Side-chain choices for a nanobody against YdeP

How do you grip a surface where long, charged side chains lie among hydrophobic ones? Covering nonpolar atoms is generally rewarded, but stripping water from a charge is costly unless a partner takes its place. Our nanobody meets this problem on the helices, strands and loops of YdeP, a putative HTH-type transcriptional regulator from the Terrabacteria group.

The target sequence: MHKGDYQCQEPSCPTEVTVDVIGGKWKALILTFLLPGPRRFGEISRFLPHASKRMLTLQLRELEEDGVIHREIYKEVPPKVEYSLTPFGETLKPILLLMADWGEKYVGKKLKQLKQVESRTF

The starting nanobody: QWQLVESGGGLVQAGGSLRLSCTASGFTISDLFFGWYRQTAGNEREWVAFIFTDGDTIYADSVKGRFTISRDNAKNTVYLQMNSLKPEDTAVYYCAAASEDGADEVHWGQGTPVTVSS

Predicted complex (target, then binder):
């Protein structure tokens, strides 16, 4: 009943809210990279080399505004800035791990399909 | 085009004072932390003082109690008040700015020379 599902047709559909917070090209990847612990901007940038520094700055600011990451400035020399998951952001961990698991299974399925085509005798 | 422009350098007697200014153009300083660095001939730049967006400051041990960094966001300007100057404070002084997002890009001014004579 996709057409009649009033929870997903409302402005406050819970799945839509989650997508608004972690969706897009970069946010879920940033959050996944933060799962093991705090990261500096340079580490995030090297993990996502196709994202511009301006784009990463905007993504990180939005995640901070949404309360899922924390930015800590250590007032030392030179100054150190680290990003980490907030306690609320940590609750995304099961979701992020399931997203990664599903993605791996999908790639494996597509690779089997490609090998079957390549192995056919013509 | 944004720029950082230092001013206020010059020749001063030991024990004297100078106030350096660093004015930003083409951007606002409210979201940036700032530092003053200095460089003598043949050496790498060394940090002198930092000021953060919340107003907190840190100083190199060699200048604590003598130098004061401050900011005036309305004038888009950062200052370094240098008191009790010594000949070893002779250097080219640079203003530097970076975002508190940690993007590692440091923006430098052109430098202003300070000479402290004995």
């Amino acid at each position: 009943m996709h057409k009649g599902d009033y929870q997903c047709q409302e402005p406050s559909c819970p799945t839509e809210v989650t997508v608004d917070v972690i969706g897009g090209k970069w946010k879920a990847l940033i959050l996944t990279f933060l799962l093991p612990g705090p990261r500096r901007f340079g580490e995030i940038s090297r993990f996502l080399p196709h994202a511009s520094k301006r784009m990463l700055t905007l993504q990180l600011r939005e995640l901070e505004e949404d309360g899922v990451i924390h930015r800590e400035i250590y007032k030392e020399v030179p100054p150190k800035v680290e990003y980490s998951l907030t306690p609320f952001g940590e609750t995304l961990k099961p979701i992020l791990l399931l997203m990664a698991d599903w993605g791996e299974k999908y790639v494996g399925k597509k690779l089997k399909q490609l090998k079957q085509v390549e192995s056919r005798t013509f | 085009q944004w720029q950082l422009v230092e001013s206020g350098g010059g020749l001063v007697q030991a024990g004297g004072s100078l106030r350096l200014s660093c004015t930003a153009s083409g951007f606002t300083i409210s979201d940036l932390f700032f530092g003053w660095y200095r460089q003598t001939a043949g050496n790498e730049r060394e940090w002198v003082a930092f000021i953060f967006t919340d107003g907190d400051t840190i100083y190199a041990d060699s200048v604590k109690g003598r130098f004061t960094i401050s900011r005036d966001n309305a004038k888009n300007t950062v200052y370094l008040q240098m008191n009790s100057l010594k000949p070893e404070d002779t250097a080219v002084y640079y203003c530097a700015a970076a975002s508190e997002d940690g993007a590692d890009e440091v923006h430098w001014g052109q430098g202003t020379p300070v000479t402290v004579s004995s």

Every structure and every effect on binding here is computed by a predictive model, and none is measured. Residues are numbered sequentially along each chain, without an antibody scheme. Substitutions are always in the binder, and each mutant is compared with the parent, the best design so far.

In CDR3, D101 touches and hydrogen-bonds to target T57, and has a backbone hydrogen bond to target Y83. What does D101W do? It scores far above the start and becomes the parent. Tryptophan keeps the backbone bond and lies against target T57, L60, R61, E64, R71 and Y83, while binder E100 gains a salt bridge to R71. The broad ring probably suits a patch where even the charged residues offer hydrocarbon stems.

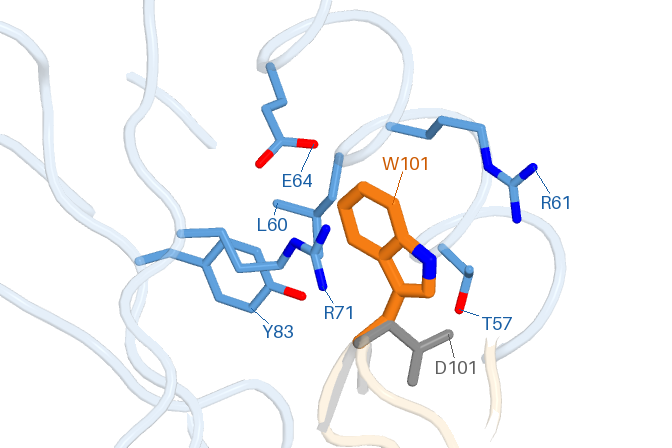
D101W among target T57, L60, R61, E64, R71 and Y83, with the old side chain gray, the new orange and the target blue. Only one of the repeated predictions is pictured each time, with dashes for its possible hydrogen bonds; the discussion ignores those that don't recur across predictions.

G102 only grazes target F41, V81 and Y83, as D104 does target G42 and K53. How does G102N with D104E fare? The calculation favors the pair, and both carry forward. N102 rests on F41, while E104 forms a salt bridge with target R40 and a hydrogen bond to the G42 backbone. Binder E105 also pairs with K53. Extra reach plausibly helps, though we cannot divide the credit.

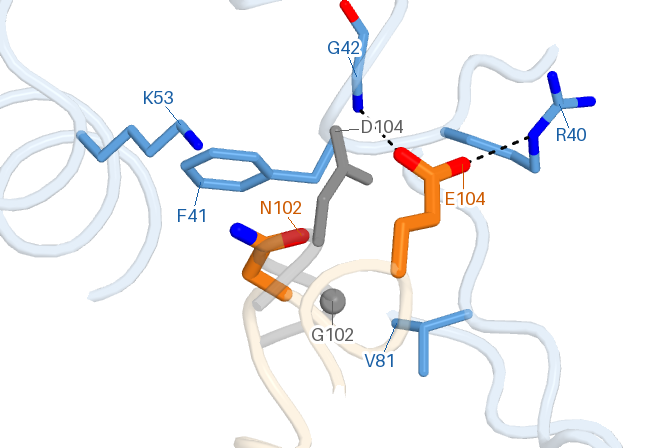
D104E and G102N near target R40, F41, G42, K53 and V81.

Suppose we make W101E, on the patch around target R61 and R71, and E105W, at the salt bridge to target K53. What follows? The mutant scores far below the parent. E101 pairs with both arginines but covers less of the patch, and W105 finds no lasting partner. Apparently the new bridges cannot repay the combined losses.

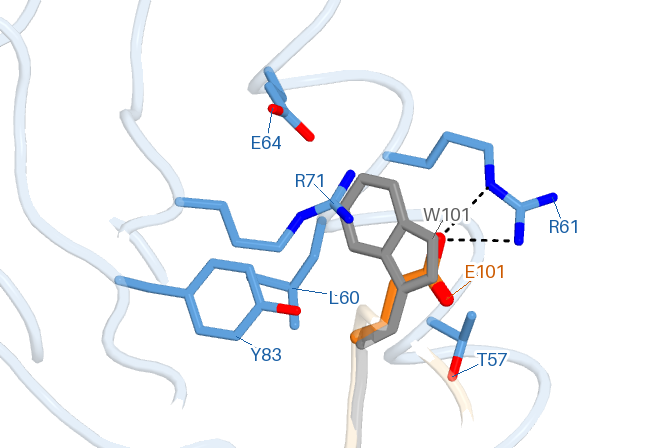
W101E beside target T57, L60, R61 and R71.

D31 in CDR1 pairs with target R61, and E104 holds target R40 and G42. What about D31E with E104Y? This pair is disfavored. E31 keeps its bridge, whereas Y104 merely brushes target R46, so suspicion falls on position 104.

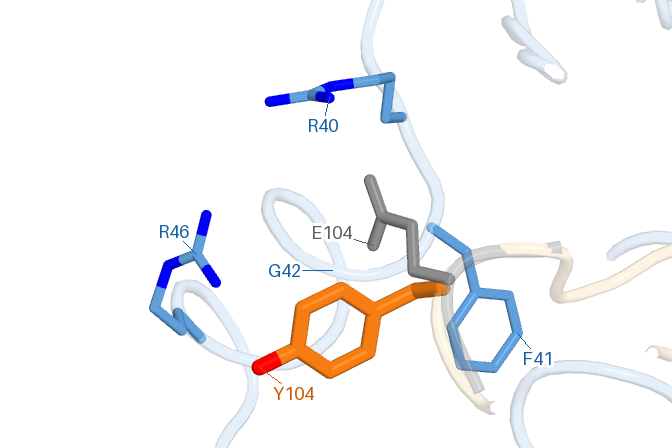
E104Y with target R40, F41, G42 and R46.

E100 touches target I73 and pairs with R71, on the edge of the patch beneath W101. Where would you place E100F with W101Y? It scores far below the parent. F100 keeps both neighbors but has no charge for the bridge. Y101 hydrogen-bonds to target R61 but no longer lies against L60, E64 or Y83. Either loss could be responsible.

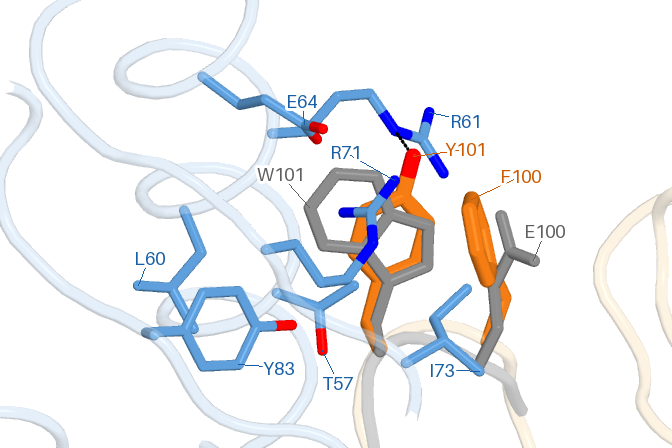
W101Y and E100F near target R61, R71, I73 and Y83.

With W101 spread over its patch and N102 against target F41, what comes of W101D and N102D? The calculation disfavors them. D102 still meets F41, and D101 bridges to target R61 and R71, but most of the ring's packing goes, as does binder D31's bridge. Again, charge pairing seems a poor exchange for coverage.

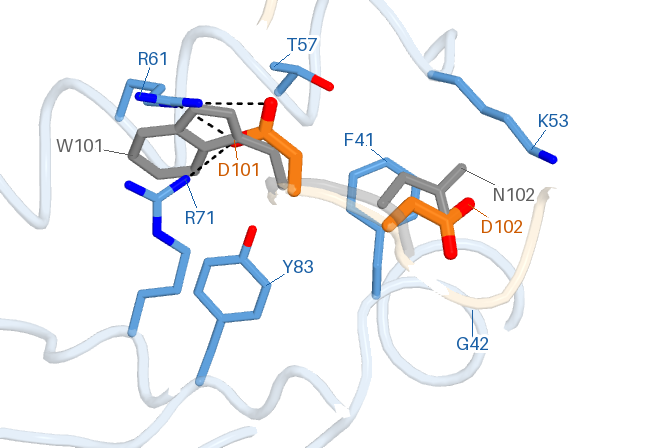
W101D and N102D near target F41, T57, R61 and R71.

D56 in CDR2 pairs with target K75, as E100 does with target R71. How do D56Y and E100Y compare? Together they are strongly disfavored. Each tyrosine stays against its partner, and Y100 makes a backbone hydrogen bond to R71, but both salt bridges vanish. At least one of these charges probably matters.

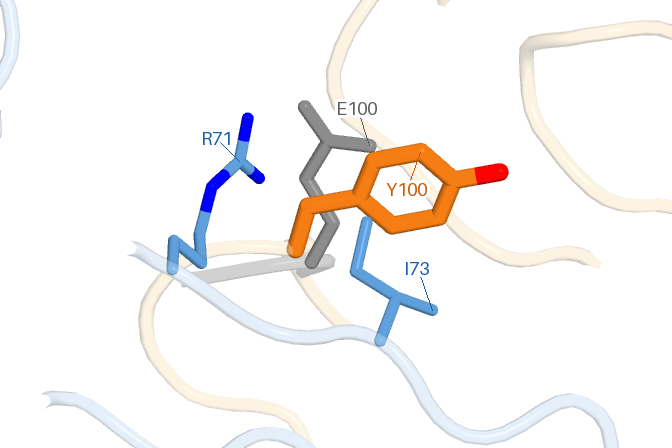
E100Y beside target R71 and I73.

F52 sits against target I73, K75 and P79, and D54 pairs with that same lysine. What do you expect of F52Y with D54E? The mutant scores about level with the parent, which stays. E54 preserves the bridge. Y52 trades I73 for a hydrogen bond to the backbone of target E76, which binder I58 stops touching. The gains and losses may cancel.

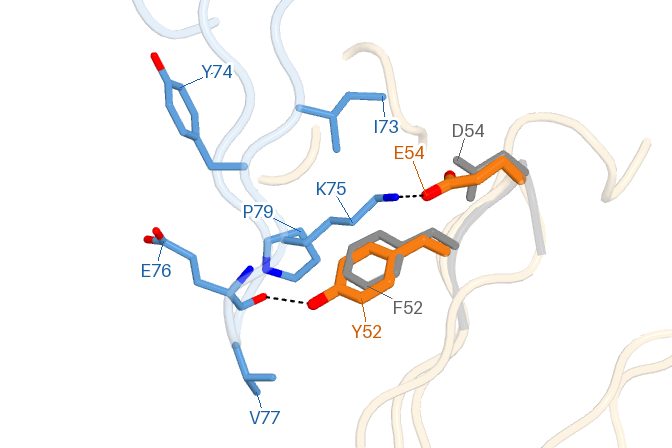
F52Y and D54E along target I73, K75, E76 and P79.

I58 leans on target E76 and V77. What happens with I58K? The calculation has no real preference, so isoleucine remains. Lysine touches target K75 and V77 without bridging to E76; its hydrocarbon stem may simply stand in for the old side chain.

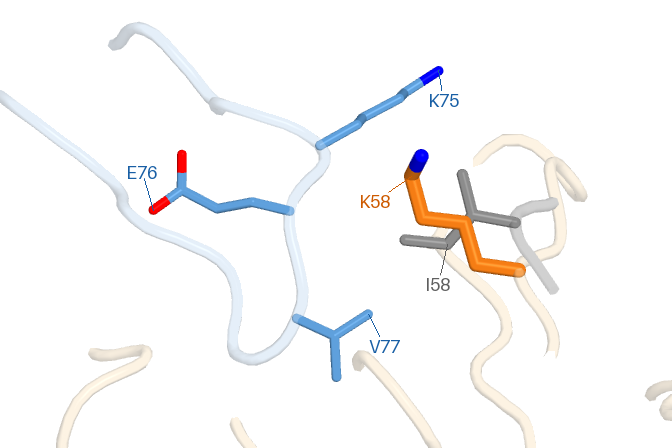
I58K next to target K75, E76 and V77.

What if W101D, at the patch around target L60, accompanies E104F, at the contact with target R40 and G42? The result scores far below the parent. No reliable arrangement of the complex emerges, so we have no new contacts to interpret.

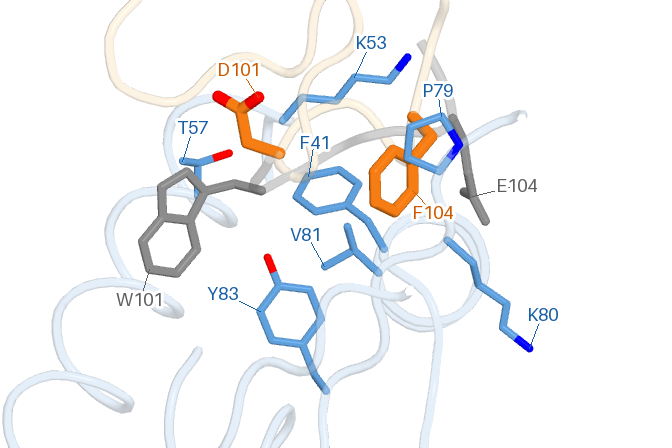
W101D and E104F, overlaid on the parent's pose, near target F41, K53, T57 and Y83.

In CDR1, F33 touches target I73, P79 and V81. How does F33Y do alongside W101D, at the ring covering target L60 and its neighbors? The calculation strongly disfavors it. Y33 loses V81, binder I58 loses its contacts, and D101 covers less despite pairing with target R61 and R71. Removing tryptophan could explain the drop, so we cannot judge Y33 separately.

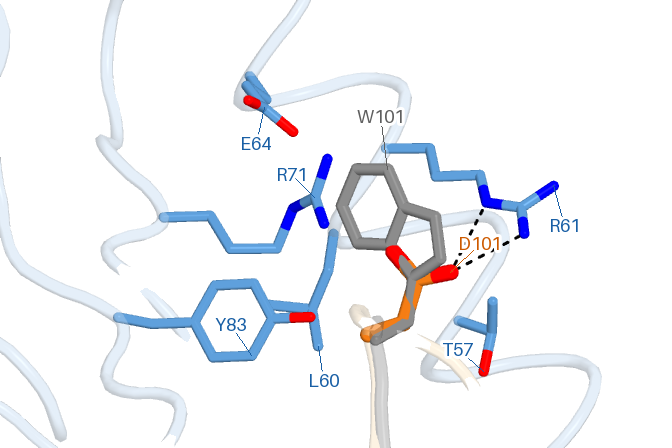
W101D among target T57, L60, R61, E64, R71 and Y83.

E104 lies along target R40, pairs with its charge and bonds to the G42 backbone. What does E104L do alone? It scores far below the parent. Leucine only skims G42 and makes neither polar bond, which suggests that this spot calls for a carboxylate.

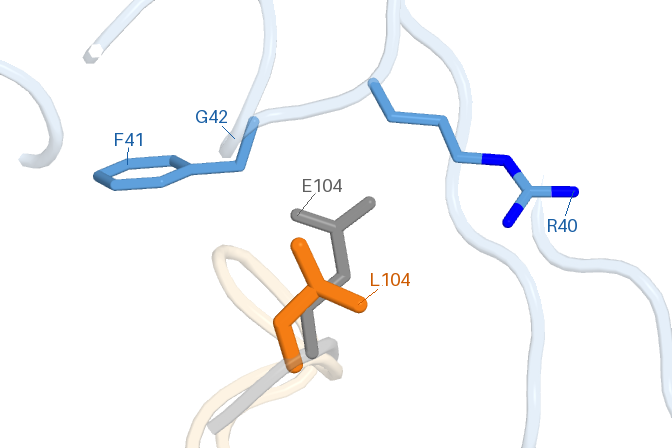
E104L beside target R40, F41 and G42.

And F52K with E100K, where the old residues meet target I73, K75 and P79, and target R71 and I73, respectively? This mutant is heavily disfavored. Its placement is too uncertain to read, though repulsion from K75 and R71 is a reasonable guess.

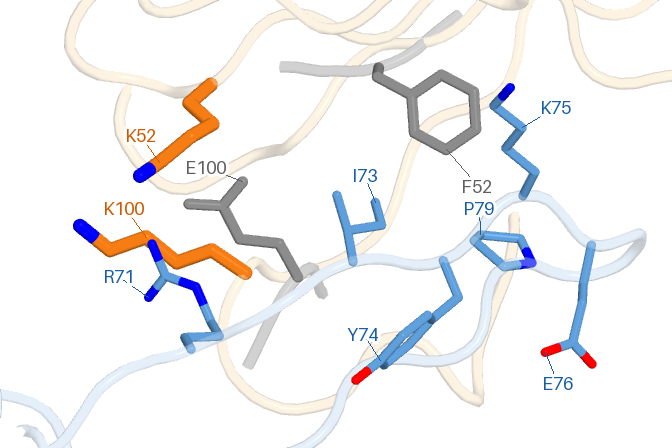
E100K and F52K near target R71, I73, K75 and P79.

Both D31 and W101 meet target R61, one by charge and the other by packing. Where does D31T with W101D land? It scores below the parent. T31 has no persistent contact, and D101 bridges to target R61 and R71 while leaving much of the patch uncovered. The contacts do not explain why this drop is milder than the original gain from tryptophan.

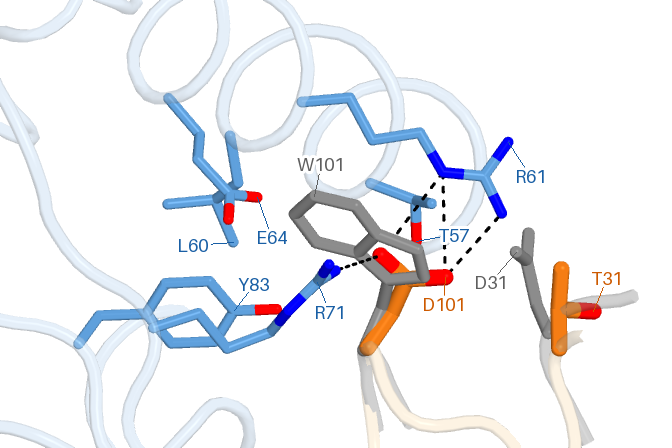
W101D and D31T near target T57, L60, R61 and R71.

L32 makes no lasting contact with the target, while N102 rests on its F41. What of L32F with N102F? The mutant scores above the parent and replaces it. F102 touches both F41 and target K53, while F32 remains out of steady contact. Added packing at 102 is a plausible cause, but F32 could act indirectly by shaping CDR1.

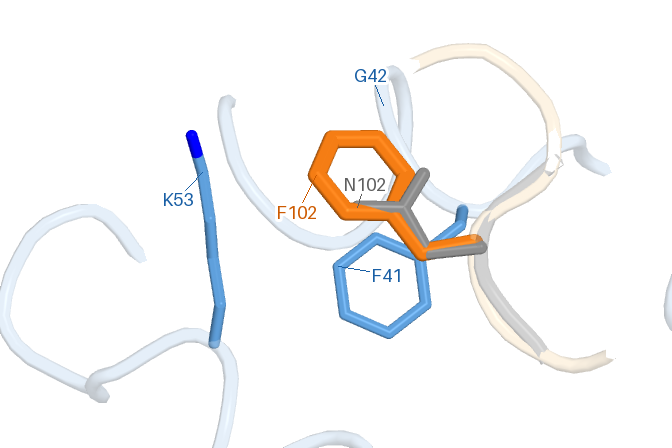
N102F with target F41, G42 and K53.

F33 covers target I73, P79 and V81, and I58 meets target E76 and V77. How do F33W and I58Y fare? They are strongly disfavored. W33 retains only P79, Y58 shifts to target K75, and several CDR3 contacts rearrange. The larger rings may disturb how the nanobody sits.

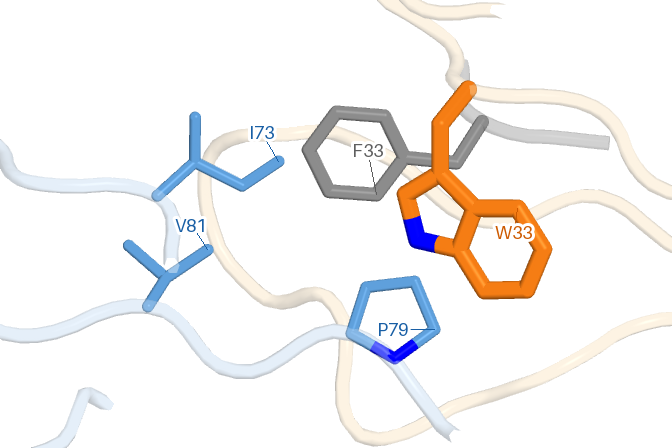
F33W beside target I73, P79 and V81.

What does E104D do, shortening the partner of target R40 and G42 by one carbon? It scores below the parent. Aspartate keeps the salt bridge and hydrogen bond but no longer lies along R40, so length appears to count as well as charge.

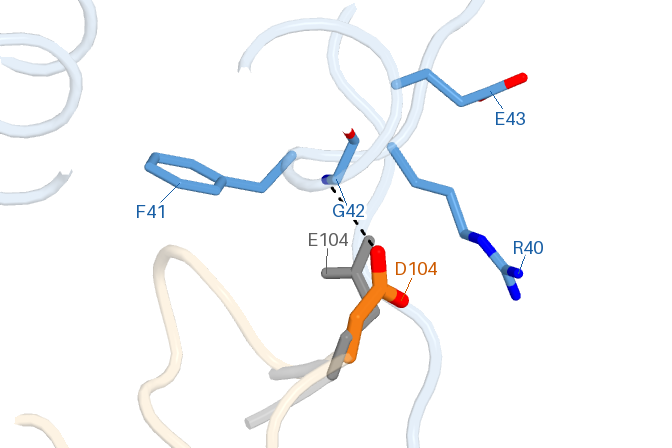
E104D with target R40, F41, G42 and E43.

The best design of the series therefore carries L32F, D101W, G102F and D104E. It scores far above the start, with a confidently predicted interface.

Its sequence: QWQLVESGGGLVQAGGSLRLSCTASGFTISDFFFGWYRQTAGNEREWVAFIFTDGDTIYADSVKGRFTISRDNAKNTVYLQMNSLKPEDTAVYYCAAASEWFAEEVHWGQGTPVTVSS

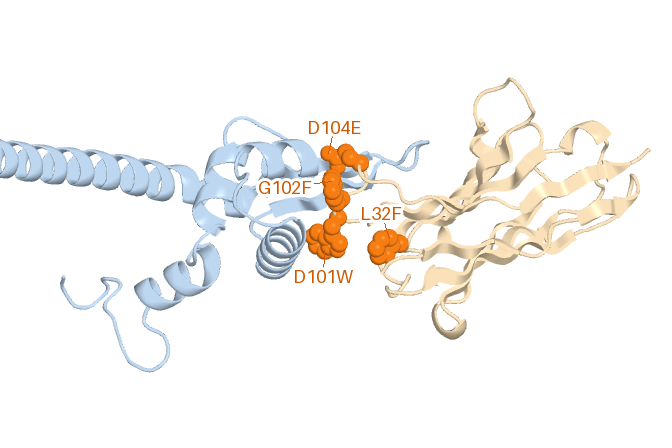
The final complex, with the target pale blue, the binder pale orange and side chains that differ from the start as orange spheres.

So what does this target want? The predictions most clearly favor tryptophan at binder position 101, spread across target T57, L60, R61, E64, R71 and Y83, and glutamate at 104, reaching target R40 and the G42 backbone. Single substitutions support both. On the less direct evidence of paired substitutions, they favor phenylalanine at 102 against target F41 and K53, together with F32, and acids at 100 and 56 facing target R71 and K75. Binder D31 and D54 add salt bridges, while F33, W47, F50 and F52 cover the target's stretch from I73 to V81.

The predictions tolerate lysine at 58, and F52Y with D54E. They argue against trading the ring at 101 for an acid, however inviting the nearby arginines look, and against shortening or neutralizing E104. They also disfavor combinations that remove the acid at 100 or enlarge both 33 and 58. Before answering a positive charge on this target with a negative one, ask whether your side chain faces its charged tip or its stem.